Designing a nanobody against the chaperone NapD

The target is NapD from Magnetobacterium, possibly a single domain of the protein: MNITSVVVQTNSWHMADVLESLQRVEGCQVHFTDDEGKIIITVEGQSQDEDMKTLRTISELPHVLSANMAFTCSDTED

The binder is a nanobody (VHH), and its starting sequence is: QVQLQESGGGLVQAGGSLRLSCAASGSISRINYMGWYRQAPGKQRELLASIFSSGTTKYADSVKDRFTISRDNAKNTVYLQINSLKPEDTAVYYCNSIILARDEPLGAYWGQGTQVTVSS

A model of the two together, with the target as the first chain:
Amino acid sequence: MNITSVVVQTNSWHMADVLESLQRVEGCQVHFTDDEGKIIITVEGQSQDEDMKTLRTISELPHVLSANMAFTCSDTED
Amino acid sequence: QVQLQESGGGLVQAGGSLRLSCAASGSISRINYMGWYRQAPGKQRELLASIFSSGTTKYADSVKDRFTISRDNAKNTVYLQINSLKPEDTAVYYCNSIILARDEPLGAYWGQGTQVTVSS
């Protein structure tokens, strides 16, 4: 298992729409939002490569301005 | 377990006013955002007004002079005052929120909607 922390930047007007889209992304968990459209998430997958593919998918969602990895680590659970 | 409950819709004559309410209930730790949308038949859902945890408000240009969003933090309730109503304001009005529930990630929640009908 691998967990990647991601900073998602959105326009604050569309932040709720982006969060709704993020909730449909498998392995994605939302941890923080601010008033400027920043959303902090984790992406959990089987490998770092899988997480990077999920990150690319997130970056292409409607109203996402950017999605940047902040931290990644492997979880030895399972 | 978290629920949004809208109220205050109804039938009103053009030029009239309504106050819509949206109460959030359940195991709520924090509300980061509340907003109001509407959807008329055959149209896309439209964001009207937002209020953030800081108290910052934002409005769609089409309604900014007639609609006012406000909040009662003690009741976890957001209000939308809708004044000078026109027939084109006829729609189902939905409340949306970003909520940190106990033992859950932050999530988006939607109410079931309240009908506003404006007669000429």
């Amino acid at each position: 298992m691998n967990i990647t922390s991601v900073v998602v930047q959105t326009n604050s007007w569309h932040m709720a729409d982006v969060l709704e889209s993020l909730q449909r992304v498998e392995g994605c968990q939302v941890h923080f939002t601010d008033d400027e459209g920043k959303i902090i998430i984790t992406v959990e997958g089987q490998s770092q490569d899988e997480d990077m593919k999920t990150l690319r998918t997130i970056s292409e969602l409607p109203h996402v301005l950017s999605a940047n990895m902040a931290f990644t680590c492997s979880d030895t659970e399972d | 377990q978290v629920q949004l409950q809208e109220s205050g819709g109804g039938l009103v004559q053009a030029g009239g006013s309504l106050r819509l309410s949206c109460a959030a209930s359940g195991s709520i730790s924090r509300i980061n955002y509340m907003g109001w949308y509407r959807q008329a038949p055959g149209k896309q859902r439209e964001l009207l007004a937002s209020i953030f945890s800081s108290g910052t408000t934002k409005y769609a240009d089409s309604v900014k002079d007639r609609f006012t969003i406000s909040r009662d933090n003690a009741k976890n309730t957001v209000y939308l005052q809708i004044n000078s109503l026109k027939p084109e304001d006829t729609a189902v009005y939905y409340c949306n929120s970003i909520i940190l529930a106990r033992d859950e990630p932050l999530g988006a929640y939607w109410g079931q909607g309240t009908q506003v009908t404006v007669s000429s």

The site includes a helical stretch of the target, from S12 to Q23, and a strand running from Q29 to D34, followed by the loop residue D35. The binder meets it with its three variable loops, CDR1, CDR2 and CDR3, and with part of its framework. Residues are numbered sequentially along each chain, not by an antibody numbering scheme.

All structures and binding outcomes here come from computation, not from experiment. Each variant adds one mutation to the working design, the best so far, and is compared with it.

1. What does K58E, in the binder's CDR2, do to the starting design? Prediction: Affinity falls sharply. K58 hydrogen-bonds to the target's S12 and lies against W13, whereas the glutamate variant cannot be docked with confidence. Reversing the charge beside an aromatic ring may be costly in this design, but without a reliable structure the cause is uncertain. K58 stays.

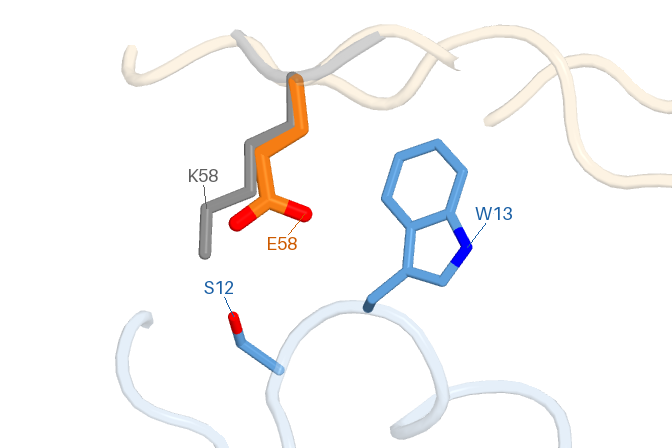
K58E near target S12 and W13, with the variant laid onto the earlier design's pose, the old side chain gray, the new one orange and target residues blue. These views use one predicted model apiece and draw its polar contacts as dashes; the discussion ignores those that don't recur across predictions.

2. How does L106D in CDR3 fare? Prediction: It brings a large fall in affinity. The backbone of L106 hydrogen-bonds to that of the target's V30, while its side chain rests against V30 and F32. With aspartate, the model finds no dependable binding arrangement. A short, charged group is probably a poor partner for these hydrophobic residues, and leucine is kept.

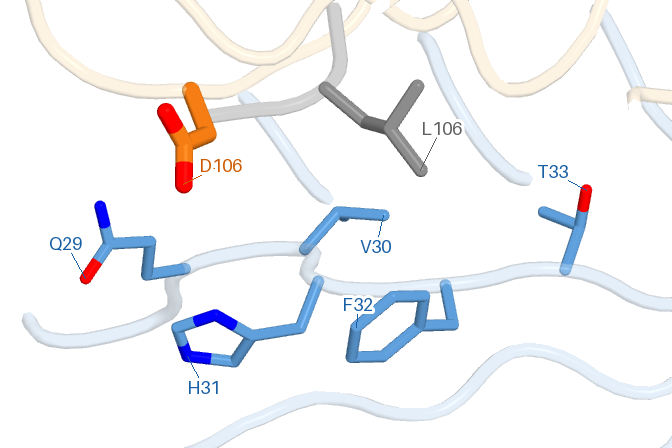
L106D beside the target strand from Q29 to T33.

3. What happens with Y59L in CDR2? Prediction: Affinity is essentially unchanged. Tyrosine only grazes the target's W13, and leucine does the same. The position seems to sit at the margin of the interface, where the aromatic ring adds little. The working design retains Y59.

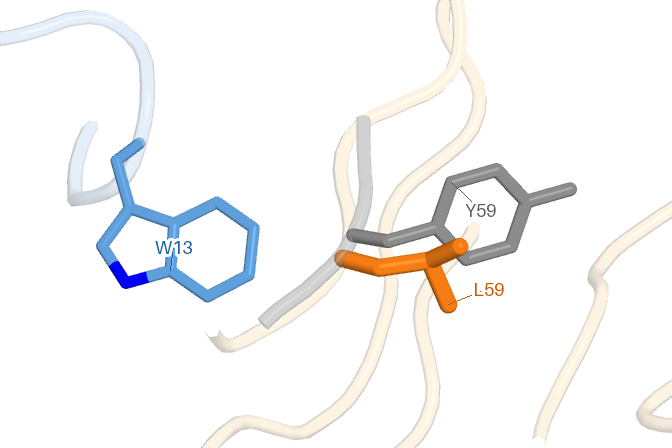
Y59L with target W13.

4. What is the effect of I98N in CDR3? Prediction: Affinity drops steeply. I98 nestles against A16 and L19 on the target helix, and the asparagine variant yields no trustworthy complex. Asparagine is similar in size, but its polar amide likely cannot replace a hydrocarbon surface against these nonpolar neighbours. I98 remains.

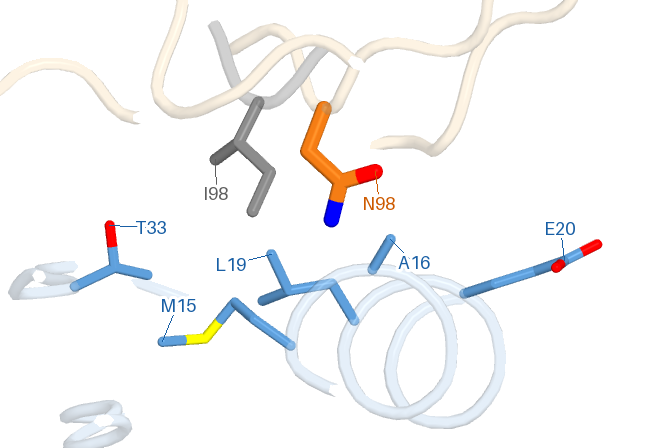
I98N among target M15, A16, L19, E20 and T33.

5. What about D103G, also in CDR3? Prediction: Affinity rises. Neither aspartate nor glycine makes a lasting contact with the target, so contacts do not explain the gain. Glycine may let the loop bend more easily, or losing a negative charge may help against an acidic target. D103G enters the working design.

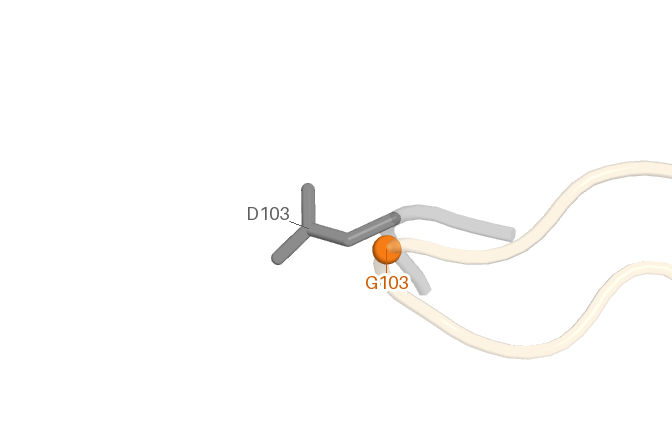
D103G, with no target residue close enough to be drawn.

6. With G103 in place, what does K58E do? Prediction: Once more, affinity falls by a wide margin. Lysine still has its hydrogen bond to the target's S12 and its contact with W13, and the glutamate version again has no reliable placement. The change in CDR3 has not made this mutation tolerable, so K58 is retained.

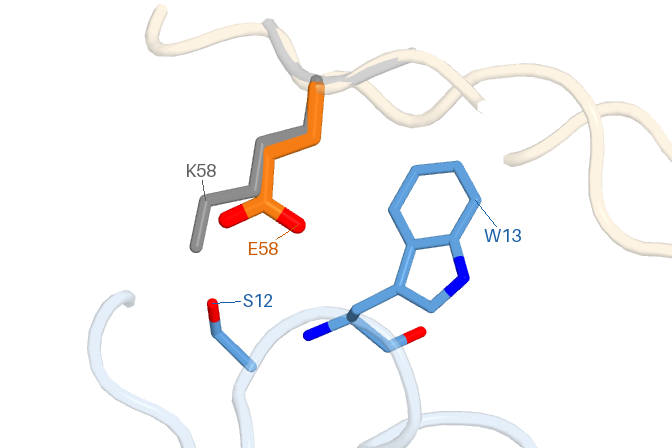
K58E near target S12 and W13, with the variant laid onto the earlier design's pose.

7. How does the binder respond to I98V in CDR3? Prediction: The loss of affinity is large. Isoleucine reaches the target's A16 and L19, but with valine, just one carbon smaller, the complex becomes uncertain. Taken with I98N, this suggests that reach matters here as well as nonpolar character. Isoleucine stays.

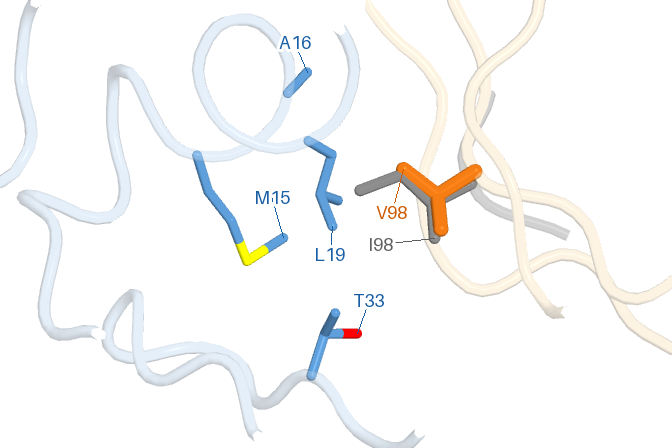
I98V with target M15, A16, L19 and T33.

8. What follows from S54D in CDR2? Prediction: Affinity falls a long way. S54 hydrogen-bonds to the target's D35, and the aspartate variant does not settle into a convincing complex. The mutation would bring two negative charges together, so repulsion is a plausible cause. The working design keeps serine.

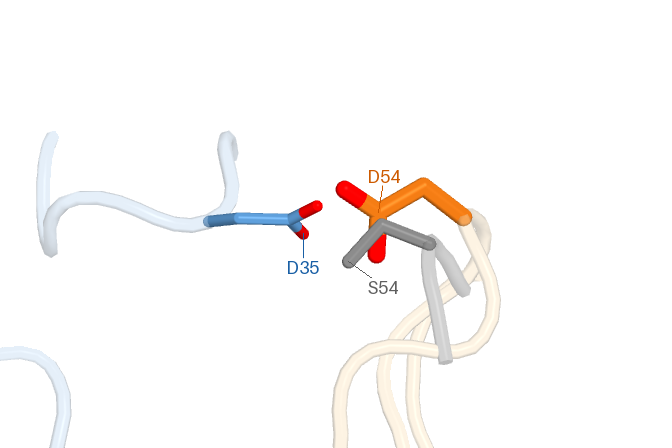
S54D with target D35.

9. What does Y33I do in CDR1? Prediction: Affinity falls. Tyrosine rests on the target's A16, while isoleucine touches both M15 and A16. Elsewhere, binder A108 gains contact with target E20, but binder F52 loses M15 and binder L106 loses F32. The branched side chain may shift the fit at its neighbours' expense, and Y33 is kept.

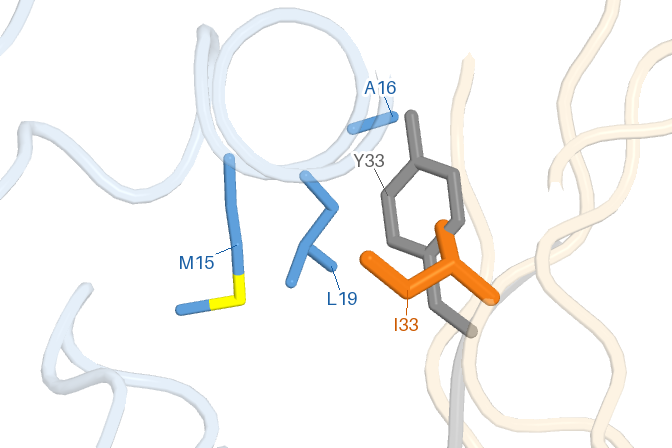
Y33I beside target M15, A16 and L19.

10. How does P105H in CDR3 turn out? Prediction: The variant has lower affinity. Proline lies against the target's Q29. Histidine keeps that contact and adds a hydrogen bond to Q29, and binder A108 picks up target E20, so the contacts do not account for the fall. Proline's ring may help shape the backbone next to L106. P105 remains.

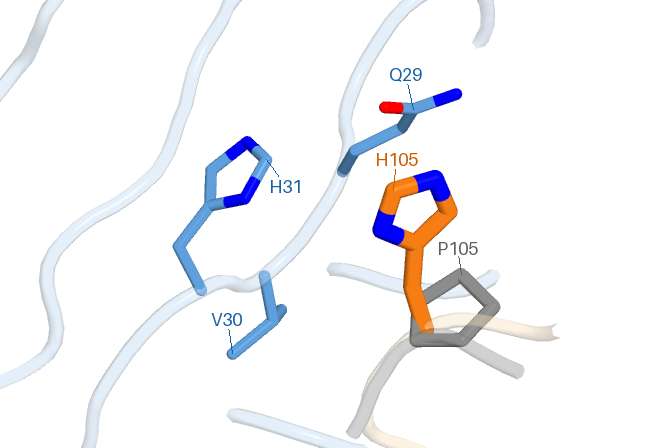
P105H with target Q29, V30 and H31.

11. And P105T, at the same position? Prediction: Affinity declines here too. Threonine touches the target's Q29 just as proline does. Two different replacements preserve the contact yet fare worse, which supports the inference that proline contributes by restraining the loop. It stays in the working design.

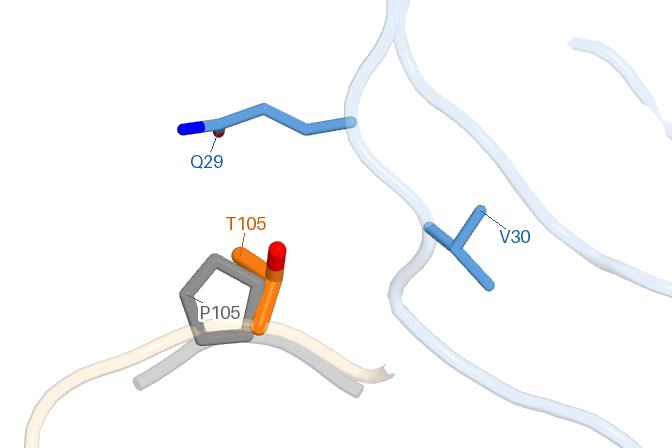
P105T with target Q29 and V30.

12. What comes of L100Q in CDR3? Prediction: There is a rise in affinity. Neither side chain engages the target consistently, leaving no direct explanation in the contacts. A polar glutamine may suit a position facing water better than leucine does, or it may alter the loop's shape. L100Q is carried forward alongside D103G.

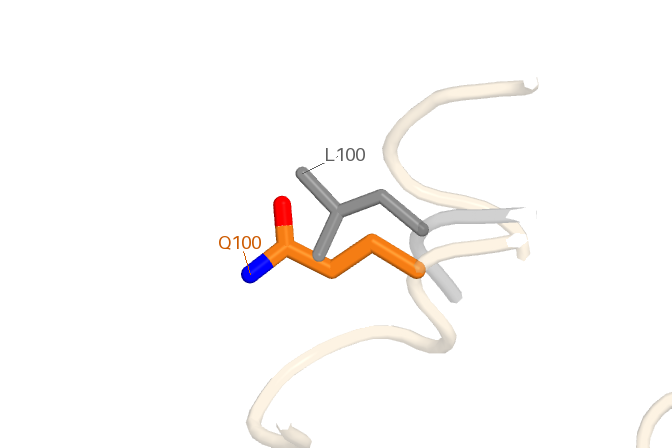
L100Q, with no target residue near enough to be shown.

13. What is the result of A108L in CDR3? Prediction: Affinity rises substantially. In the working design, A108 touches the target's E20 and hydrogen-bonds through its backbone to Q23, and leucine preserves both interactions. Binder L106 gains contact with target H31, while binder Y37 loses its hydrogen bond to D17 and binder I98 loses contact with A16. The larger side chain may fill space along the helix and seat CDR3 more snugly, though the contacts alone do not explain so large a gain. A108L joins the working design.

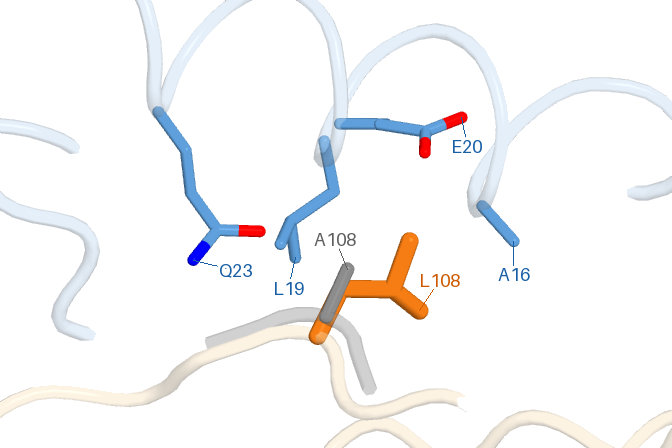
A108L beside target A16, L19, E20 and Q23.

14. How does N96Y, at the base of CDR3, perform? Prediction: Affinity falls heavily. Asparagine merely brushes the target's A16, whereas tyrosine presses against it. Binder Y33 moves from A16 to M15, F52 loses M15, and W110 loses its hydrogen bond to target E20. Binder Y37 gains a hydrogen bond and R45 a salt bridge, both to target D17, but these do not compensate. The bulky ring probably crowds the interface, and N96 is retained.

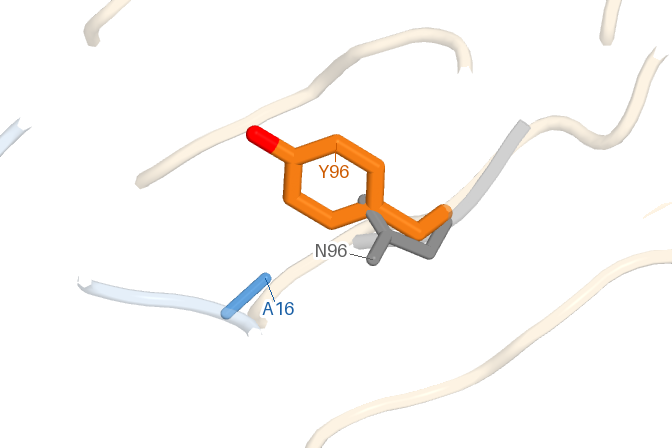
N96Y with target A16.

15. What does K58E do now that Q100 and L108 are present? Prediction: Affinity holds about level. Glutamate hydrogen-bonds to the target's S12 and lies against W13, just as lysine does. A positive charge is therefore not essential here. Perhaps the improved CDR3 holds the complex well enough to absorb a change that the earlier designs could not. With no gain, K58 stays.

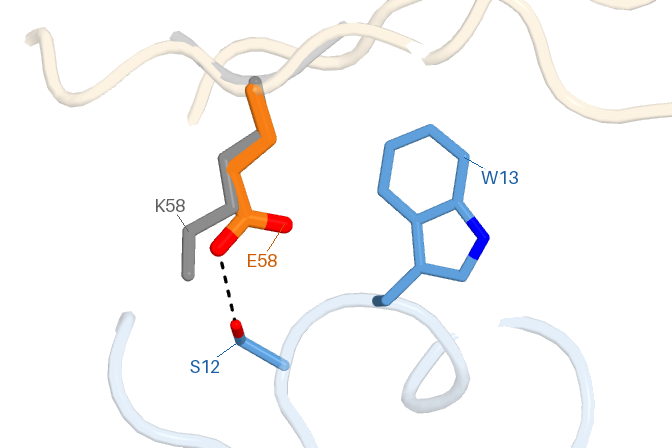
K58E with target S12 and W13.

16. What happens with I98A in CDR3? Prediction: Affinity goes down. Isoleucine sits against the target's L19, which alanine hardly reaches, and binder L106 loses H31 and F32. New contacts do not make up for this: binder N32 hydrogen-bonds to the backbone of T33, T56 leans on D35, and L108 touches A16. Alanine likely leaves a gap. The fall is milder than with valine, but the working design has changed since then, so the two cannot be ranked directly. I98 is kept.

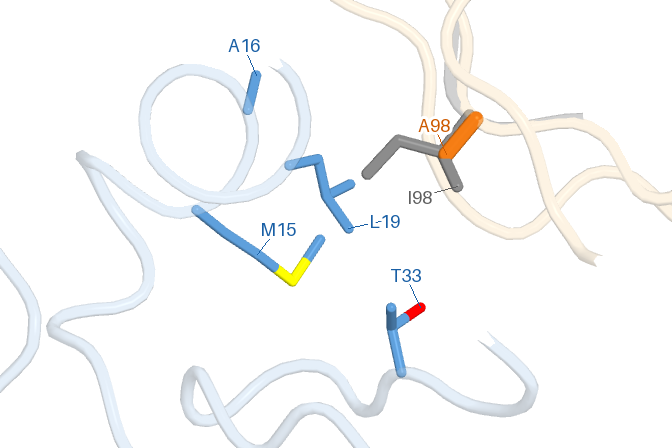
I98A with target M15, A16, L19 and T33.

17. What does S54K do in CDR2? Prediction: Affinity stays much the same. Serine hydrogen-bonds to the target's D35, while lysine lies against D35 and bonds to it through its own backbone, without forming a salt bridge. Further hydrogen bonds appear from binder R30 and N32 to the backbones of target H31 and T33, respectively, and from the backbone of binder S53 to D35. They bring no clear benefit, and S54 remains.

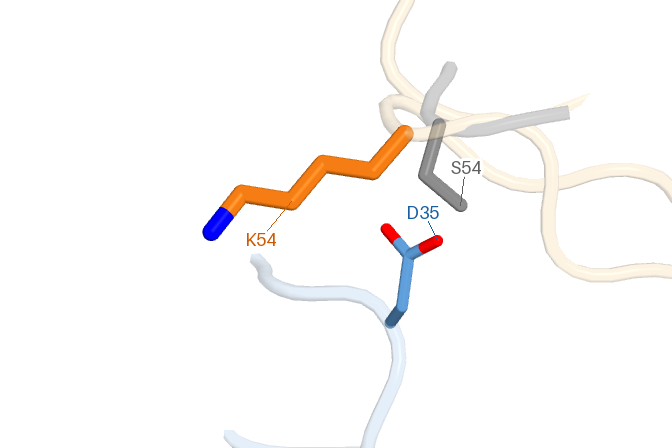
S54K with target D35.

The best design overall carries L100Q, D103G and A108L, all in CDR3. Its predicted affinity is far higher than that of the starting design, and its interface is modelled with confidence.

Its sequence is: QVQLQESGGGLVQAGGSLRLSCAASGSISRINYMGWYRQAPGKQRELLASIFSSGTTKYADSVKDRFTISRDNAKNTVYLQINSLKPEDTAVYYCNSIIQARGEPLGLYWGQGTQVTVSS

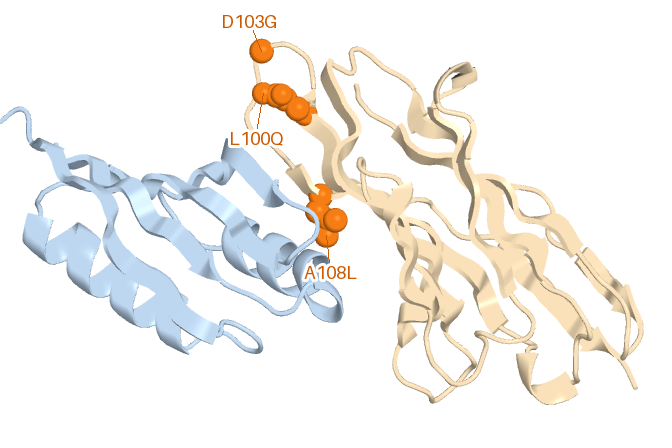
The whole final complex, with the target pale blue, the binder pale orange and the side chains that differ from the start as orange spheres.

What does this target want from a binder? The predictions favor hydrophobic side chains in CDR3: isoleucine at 98 against the target's L19, leucine at 106 against V30, H31 and F32, and leucine at 108 beside E20. Backbone hydrogen bonds from binder 106 to V30 and from 108 to Q23 accompany them. Proline is preferred at 105, and glutamine at 100 and glycine at 103 help without steadily touching the target.

Around this core, the predictions favor binder Y33 against A16, serine or lysine at 54 near D35, and lysine at 58 by S12 and W13, where glutamate is tolerated only in the final background. Other modelled contacts were not tested by mutation. Binder L47 and A60 flank W13, F52 covers S12, M15 and D35, R45 and W110 engage E20, and N32 and T56 hydrogen-bond to T33 and D35, respectively.

The predictions argue against aspartate at binder positions 54 and 106, a smaller or polar residue at 98, and a bulky ring at 96. They also caution against judging a mutation by the contacts it adds, since several variants gain hydrogen bonds without any rise in predicted affinity.